Scientist: A phenylalanine sits on a helix in the middle of this site, flanked by alanines and glutamates. The target is a YCII-related domain-containing protein from Planctomycetota, and the binder is an antibody Fv.

Target: MPDAPTPEEGETIAEHFAYYERLLAEGTLILAGRTLEPPFIGLMLFRADSPQAAQAVVDADPAVARGVMRARVQPYRVALHGHFSP

Starting design: VH: QVHLVQSGAEVKEPGSSVTVSCKASGGIFYSNRISWVRQAPGQGLEWMGGILPFYNIRTSAQRFQGRVTFTADESTTTVYMDLSSLRSDDTAVYYCARIGLSFRKKKGKKESYYFDSWGQGTLVTVSS VL: EIVMTQSPATLSLSSGERATLSCRASRSISTRLAWYQQKPGQAPRLLIYDASTRATGFSARFAGSGSGTEFTLTISSLQSEDSAIYYCQQFTSFLSATFGQGTKVEIK

Computed backbone of the complex, before any changes:
């Protein structure tokens, strides 16, 4: 994530945020956020029916498609969950 | 249902700066996008720009470039608008507003943006 | 740059009449248009979004329509509380929003 993005990068980052808001509204996205200490990474937990479907979600992210961000996806298994107000 | 509460009215001298705060409550602070809109007495609404706090992405309308700065403070859930080099035609009520999205059903359709929550407004008077 | 033009500037009607407010965009914006109501001394309130979807808290007397470049707000039976200034607005990009100049609705 650039510290001082160009106007073009800023537009892409805004579209990236809207993309995940769409996923949230559709019920695909469960949680999105970022770490507050190094290493600084964004973390998104989302539903997908297969590894290929999960990769398609990541590849459709405007920030990934345009090279503003790099991402990888891996399967995750839930053992426990709760309610919270972040 | 985010509620926006702004700082109080201010009277300023020409050439000075003003900071208007906008506290966002009810929800996750970093889920918000905040715009600023002003309204001179007897005039219409004028978009000034805004901020996406989660990524600290800021934009401003061309006519305010170099004079306006937007910042965010997560610890107080507050967004700030700083306007510098004030002149008498900057006298206006300044509003913060939350940007909502409407996701259009058909794939490939672009999102529709609107201001779904507004602060109460802050009168800034720049004496001549 | 997308310019929004509203007409008329002022609409003076009697209680119970139908008000028709027009908004024109300089380029097609599909249905990405919002209407706001603003009463004196108050912040604007979202009235219509997505050209025709009414916001919570507004009577079915308010109806929005249109697509592309031509949009209409209709108030089917004017009541005294509808006296306000109405603004149309395009917001097709996070980086730019444009308001129309407003239509003042008055009750005679």
């Amino acid at each position: 994530m650039p510290d001082a993005p160009t106007p073009e990068e800023g537009e892409t980052i805004a579209e990236h945020f809207a993309y995940y808001e769409r996923l949230l509204a559709e019920g695909t996205l469960i949680l999105a956020g970022r770490t507050l200490e190094p290493p600084f990474i964004g973390l998104m937990l989302f539903r997908a029916d297969s590894p290929q479907a999960a990769q398609a979600v990541v590849d459709a992210d405007p920030a990934v498609a345009r090279g503003v961000m790099r991402a990888r996806v891996q399967p995750y298994r839930v053992a426990l969950h709760g309610h919270f107000s972040p | 249902q985010v509620h926006l509460v702004q700082s109080g009215a201010e009277v300023k001298e020409p050439g000075s700066s003003v900071t208007v705060s906008c506290k966002a409550s009810g929800g996750i602070f970093y889920s918000n996008r905040i715009s600023w809109v002003r309204q001179a007495p007897g005039q219409g609404l004028e978009w000034m720009g805004g901020i996406l706090p989660f990524y600290n992405i800021r934009t401003s309308a061309q006519r305010f470039q170099g004079r306006v700065t937007f910042t965010a403070d997560e610890s107080t859930t507050t967004v700030y608008m700083d306007l510098s080099s004030l002149r008498s035609d900057d006298t206006a009520v300044y509003y913060c507003a939350r940007i909502g999205l409407s996701f259009r059903k058909k794939k490939g359709k672009k999102e529709s943006y609107y201001f779904d929550s507004w602060g109460q407004g802050t009168l800034v008077t720049v004496s001549s | 740059e997308i310019v929004m033009t509203q007409s008329p500037a002022t609409l003076s009607l009697s209680s119970g009449e139908r008000a028709t407010l027009s908004c024109r965009a300089s380029r097609s914006i599909s249905t990405r248009l919002a209407w706001y109501q603003q009463k004196p001394g108050q912040a604007p309130r979202l009235l219509i979004y997505d050209a025709s979807t009414r916001a919570t808290g507004f009577s079915a007397r308010f109806a929005g329509s249109g697509s592309g470049t031509e949009f209409t707000l209709t108030i089917s039976s004017l009541q005294s509380e509808d006296s306000a200034i109405y603004y149309c607005q395009q917001f097709t990009s996070f980086l730019s929003a444009t308001f129309g100049q407003g239509t003042k609705v008055e009750i005679k």

Colleague: That is F17. All the structures here are models, and the binding outcomes are predicted from them, not measured. H: and L: mark the antibody's heavy and light chains, each numbered sequentially; residues without a prefix are the target's.

At the start, H:R33 and the CDR-H2 residues H:L52, H:F54 and H:Y55 surround F17. CDR-H3 lies along the same helix from A18 to A25, and CDR-L3 meets E11 and A14.

Scientist: In the first round, does the H:F54M+H:I57L variant bind less well than the starting design?

Colleague: No, it is predicted to bind about as well. Methionine keeps the packing on F17 and R34 and the backbone hydrogen bond to R34, but loses G33. H:L57, also in CDR-H2, adds A14 to G10 and I13. These small differences may offset each other. The starting design remains the current lead.

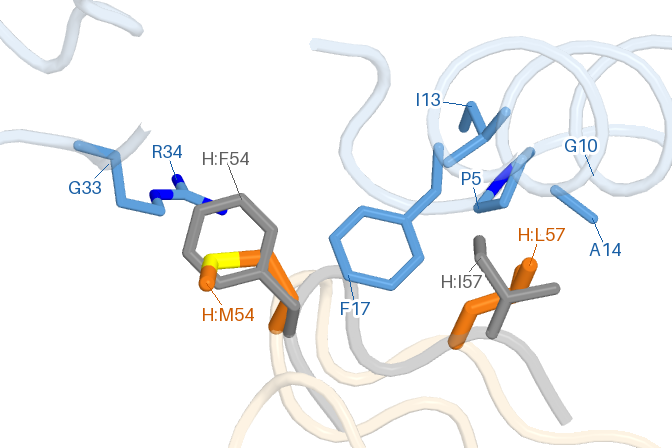
H:F54M+H:I57L near F17, G33, R34 and I13, with old side chains gray, new ones orange and target residues blue. In every panel, a dashed line is a polar contact in that particular model; the text counts only contacts that most of the models share.

Scientist: Suppose I say H:F103D+L:L95K would impair recognition of the target. True?

Colleague: True, in the prediction, so both are dropped. H:F103 in CDR-H3 lay against E21, R22 and A25, and L:L95 in CDR-L3 against E11. The variant cannot be placed reliably, so its contacts are unknown. Replacing hydrophobic side chains with charges may be costly, especially with an aspartate near E21.

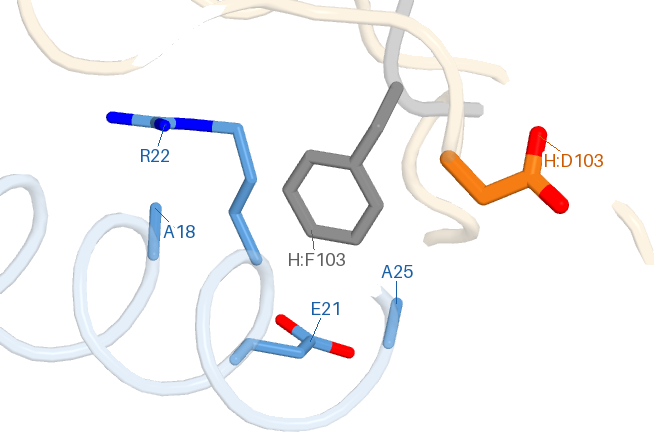
H:F103D beside A18, E21, R22 and A25.

Scientist: Would H:L52F+H:F54W make the binder better?

Colleague: Probably, yes, by the prediction, and this becomes the current lead. H:F52 keeps F17 but gives up A14, while H:W54 retains everything the phenylalanine did at F17, G33 and R34. H:S31 now reaches F17, though H:R33 stops packing there and H:Y55 stops packing on M1 and H16. Larger aromatic surfaces may enclose F17 more snugly, but the credit belongs to the pair.

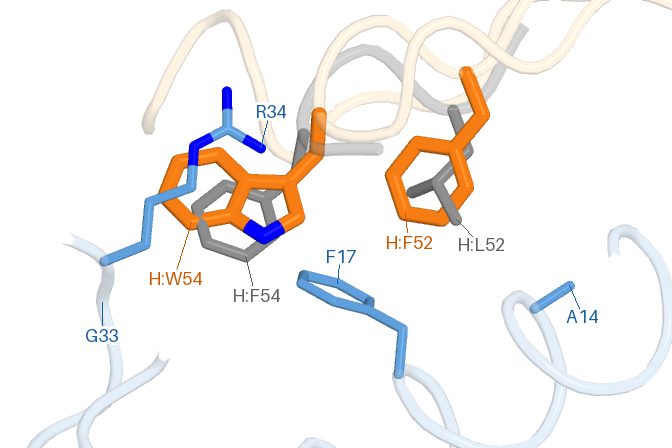
H:L52F+H:F54W with A14, F17, G33 and R34.

Scientist: Does the H:S31I+H:I57L variant bind less well than the current lead?

Colleague: No, it is predicted to bind better, and both changes are carried forward. Position 31 in CDR-H1 still meets F17, now with a hydrophobic side chain that plausibly suits the ring better. H:L57 keeps G10 but not I13 in this model. H:Y55 regains M1 and loses its hydrogen bond to H16.

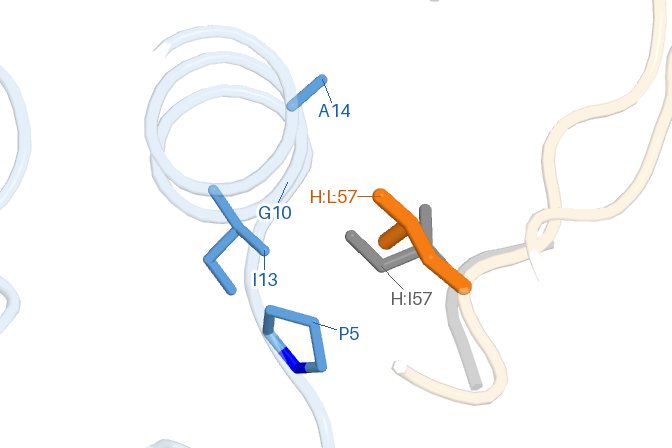
H:I57L near G10, I13 and A14.

Scientist: Next claim: H:P53V+L:I29K would impair recognition. True?

Colleague: Not true; predicted recognition improves, giving a new current lead. Neither position, in CDR-H2 and CDR-L1 respectively, touches the target consistently before or after, so the contacts don't explain it. Removing a proline might let CDR-H2 settle differently, but that is conjecture.

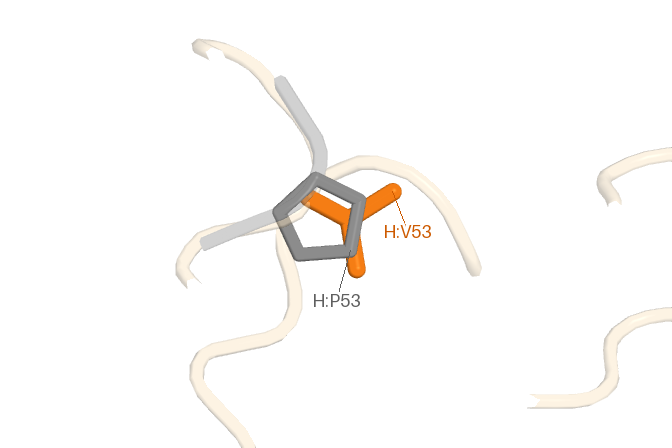
H:P53V, with no target residue close enough to be drawn.

Scientist: Would H:Y30F+H:F103A improve the binder?

Colleague: Probably not; predicted binding is worse, so the lead stands. Position 30 in CDR-H1 only grazes P86 with either ring. Alanine at 103 gives up E21, R22 and A25, although H:L101 picks up E21. The likelier cause is that a methyl group cannot cover the stretch of helix that phenylalanine did.

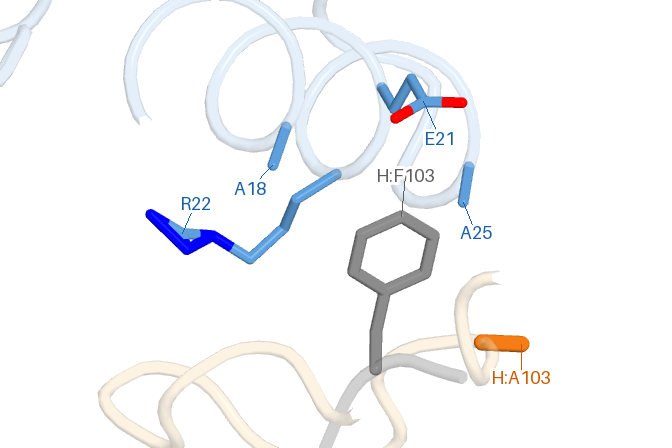
H:F103A beside A18, E21, R22 and A25.

Scientist: Does the H:R33A+L:F94H variant bind less well than the current lead?

Colleague: Yes, far less well in the prediction, and it is set aside. Alanine removes the salt bridge from CDR-H1 to E21. In CDR-L3, L:F94 packed on E11 and A14, with a backbone hydrogen bond to E11. Histidine still packs on E11 and hydrogen-bonds to it, but loses A14. Either loss could contribute.

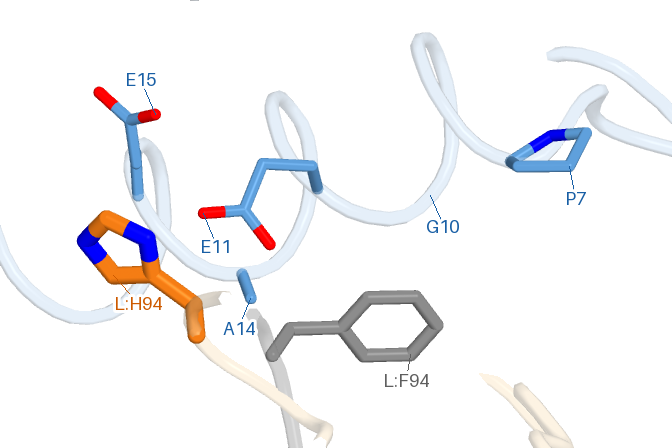
L:F94H near G10, E11, A14 and E15.

Scientist: H:R33E+H:R104D would impair recognition. True or not?

Colleague: True, predicted recognition suffers badly, and neither is kept. H:E33 puts a negative charge next to E21, where arginine made a salt bridge. H:D104 in CDR-H3 loses the backbone hydrogen bond to R22, and H:L101 again reaches E21. Together with the previous round, this suggests that E21 favors a positive partner, though position 33 never changes alone.

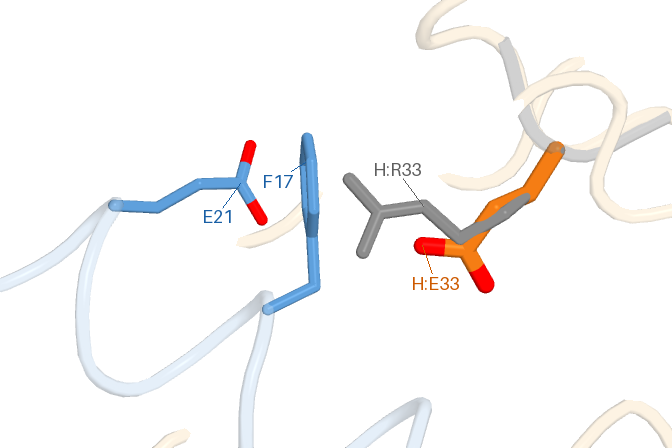
H:R33E beside F17 and E21.

Scientist: Would H:W54S+H:F103N make it better?

Colleague: Probably not; the prediction is much worse, and the lead is unchanged. Tryptophan covered F17, G33 and R34, and phenylalanine covered E21, R22 and A25. With smaller polar residues in both places, no dependable binding arrangement emerges. Presumably too much packing surface disappears at once.

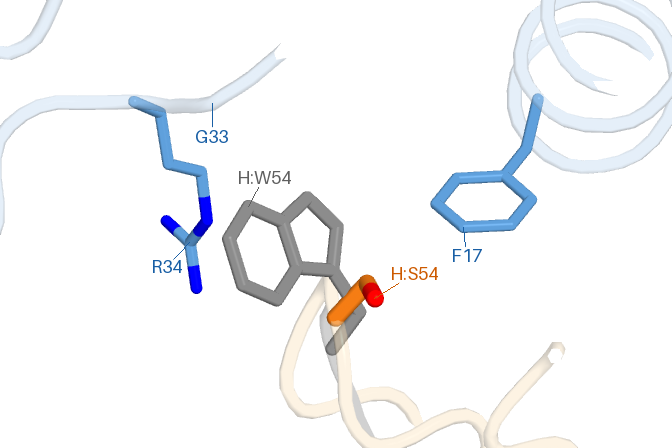
H:W54S with F17, G33 and R34.

Scientist: Is the H:Y30D+L:S93T variant a weaker binder than the current lead?

Colleague: Yes, it is predicted to be far weaker, so it goes no further. Position 93 in CDR-L3 skims E11 either way, and H:D30 loses only a faint touch on P86. But H:I28 also leaves P86, H:I31 leaves F17 and H:L57 leaves G10, while H:N32 arrives at F17. The tyrosine may support the shape of CDR-H1 more than it engages the target.

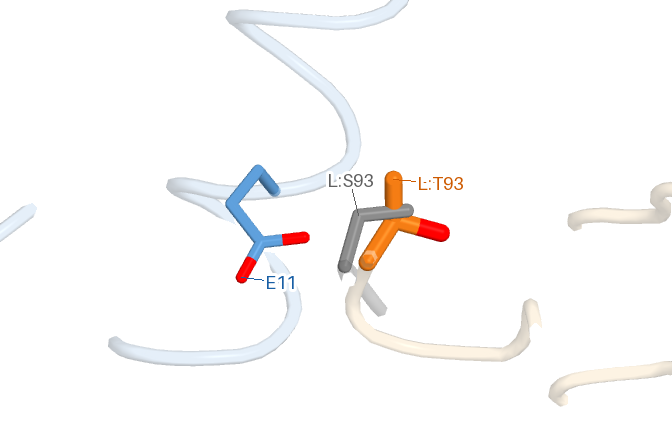
L:S93T beside E11.

Scientist: Is it true that H:F52L+H:W54F would impair recognition?

Colleague: True, according to the models, so the larger residues stay. This reverses the third round. Both positions keep their partners, including F17, and there are even gains: H:Y55 hydrogen-bonds to H16, H:L57 reaches A14 and L:F94 reaches E15. The contacts alone don't account for the decline; closeness of fit around F17 may matter more.

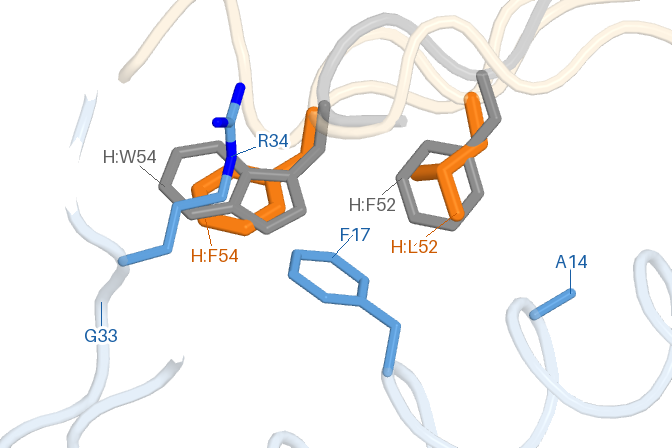
H:F52L+H:W54F with A14, F17, G33 and R34.

Scientist: Would H:I31S+H:W54F be an improvement?

Colleague: Probably not; it looks worse in the prediction and is not adopted. Serine still meets F17, and phenylalanine keeps F17, G33, R34 and the backbone hydrogen bond. With the partners unchanged, I would infer that the smaller side chains bury less of F17, without knowing which matters more.

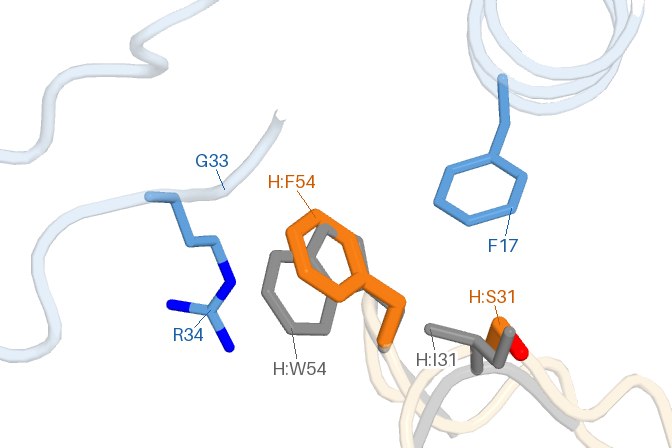
H:I31S+H:W54F with F17, G33 and R34.

Scientist: Does the H:F52I+L:F94K variant bind less well than the current lead?

Colleague: Yes, modelled binding is weaker, and the lead holds. H:I52 touches A14 as well as F17, H:R33 returns to F17, and H:Y55 renews its contacts with H16. L:K94 keeps A14 and the backbone hydrogen bond, but packs on E15 instead of E11. It forms no salt bridge with either glutamate, so the new charge may do little to repay the lost rings.

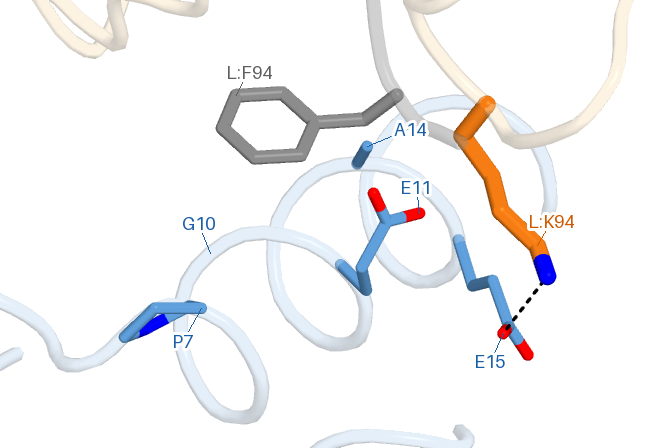
L:F94K near E11, A14 and E15.

Scientist: Say H:F52T+H:Y113S would impair recognition. True?

Colleague: True, and severely so in the prediction; both are discarded. Threonine hardly reaches F17, where phenylalanine packed, and serine at 113 in CDR-H3 loses a marginal contact with A18. H:R33 meets F17 and H:Y55 meets H16 again, evidently without compensating. A small polar residue probably leaves F17 poorly covered, and the tyrosine may also have braced its loop.

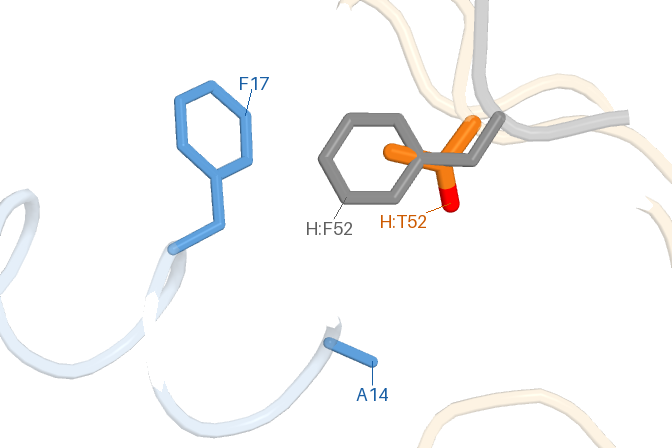
H:F52T beside A14 and F17.

Scientist: Would H:Y55R+L:S93K make the binder better?

Colleague: Probably not; it is expected to bind less well, so neither stays. H:Y55 packed on M1, I13 and F17. Arginine keeps I13, reaches R34 and hydrogen-bonds to the backbone of P2, but leaves M1 and F17. That hydrophobic patch seems a poor home for a charge. L:K93 merely brushes E11, as serine did.

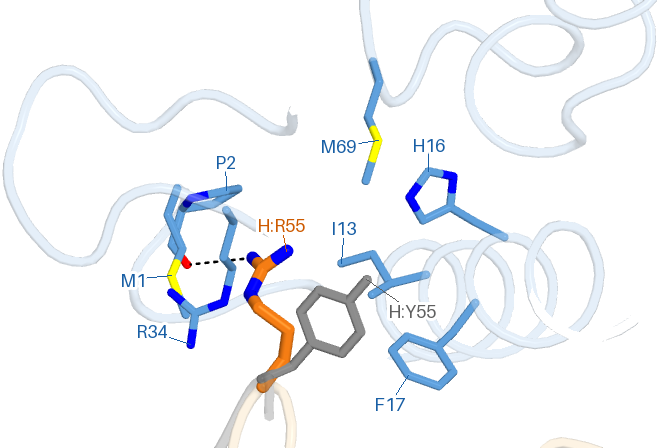
H:Y55R among M1, P2, I13, F17 and R34.

Scientist: Does the H:I31P+H:F103L variant bind less well than the current lead?

Colleague: Yes, far less well by prediction, and it is dropped. Proline loses F17, and leucine holds R22 but not E21 or A25. The antibody shifts on the target: H:I28 leaves P86, H:L57 leaves G10, H:N32 meets F17 and L:R32 forms a salt bridge with E11. Proline may distort CDR-H1, while leucine seems too small to span the patch at 103.

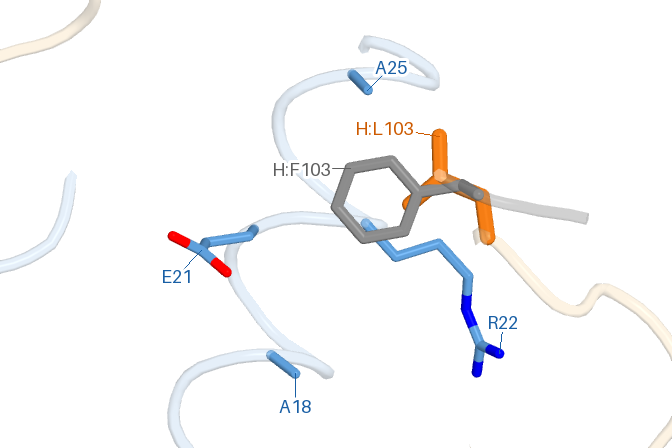
H:F103L beside A18, E21, R22 and A25.

Scientist: H:Y55L+L:F94I would impair recognition. True?

Colleague: True, computed binding declines, so both rings remain. H:L55 retains only I13, losing M1 and F17. L:I94 retains A14 but loses both the packing and the hydrogen bond at E11. H:K110 also ends up near the like-charged R66. Both replacements are hydrophobic, which suggests that reach and shape matter too.

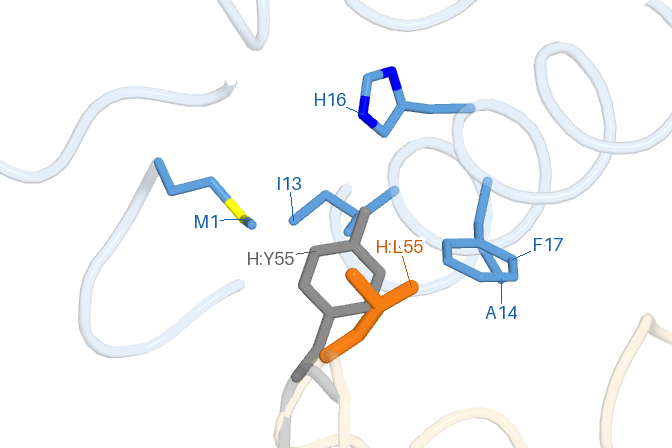
H:Y55L among M1, I13, H16 and F17.

Scientist: Would H:F52W+L:S93N make the binder better?

Colleague: Probably not; predicted binding is worse, and the lead is retained. Tryptophan adds A14 to F17, but H:R33 loses its salt bridge with E21 and H:L57 comes off G10. L:N93 stays at the fringe of E11. The bigger ring may crowd its neighbors out of position.

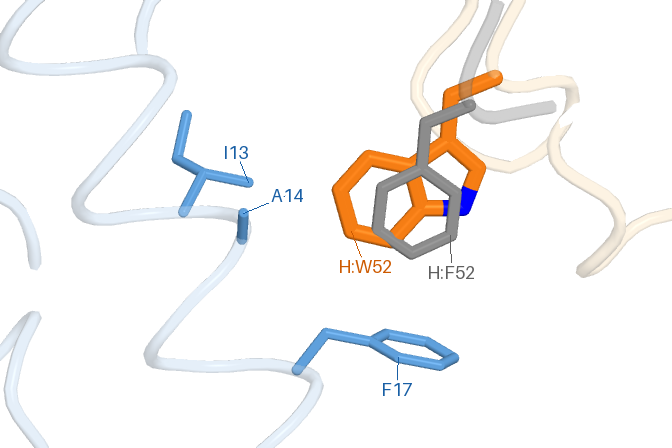
H:F52W near I13, A14 and F17.

Scientist: Which design comes out best overall?

Colleague: The lead from the fifth round, carrying H:S31I+H:L52F+H:P53V+H:F54W+H:I57L+L:I29K. It is predicted to bind far better than the start, with a confidently modelled interface.

Final design: VH: QVHLVQSGAEVKEPGSSVTVSCKASGGIFYINRISWVRQAPGQGLEWMGGIFVWYNLRTSAQRFQGRVTFTADESTTTVYMDLSSLRSDDTAVYYCARIGLSFRKKKGKKESYYFDSWGQGTLVTVSS VL: EIVMTQSPATLSLSSGERATLSCRASRSKSTRLAWYQQKPGQAPRLLIYDASTRATGFSARFAGSGSGTEFTLTISSLQSEDSAIYYCQQFTSFLSATFGQGTKVEIK

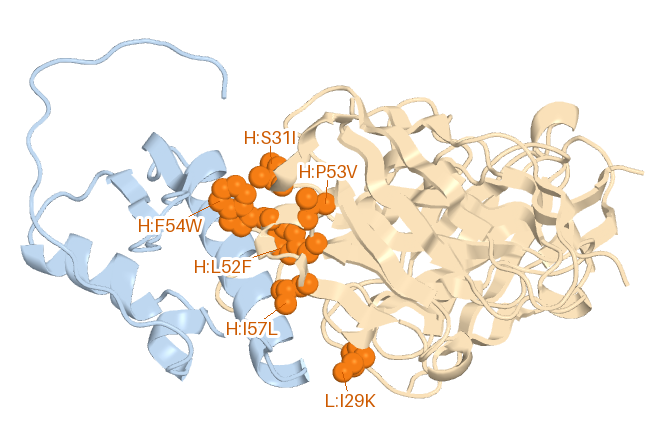
The whole final complex, with the target pale blue, the binder pale orange and side chains that differ from the start as orange spheres.

Scientist: So what does this target want from a binder?

Colleague: The predictions favor a hydrophobic enclosure for F17, made of H:I31, H:F52, H:W54 and H:Y55, with the tryptophan extending to G33 and R34 and H:L57 resting on G10 and I13. Along the helix, they favor aromatic rings at H:F103, over E21, R22 and A25, and at L:F94, over E11 and A14. Opposite charges complete the modelled interface: H:R33 with E21, H:K110 with E15 and H:E111 with R22.

Since the changes come in pairs, individual preferences are inferences. Still, the predictions argue against small, polar or charged replacements for those rings, an acid facing E21, and aspartate at heavy position 30 or proline at 31. Even added bulk seems to have a limit: at heavy position 52, they favor phenylalanine over tryptophan as well as over the smaller side chains.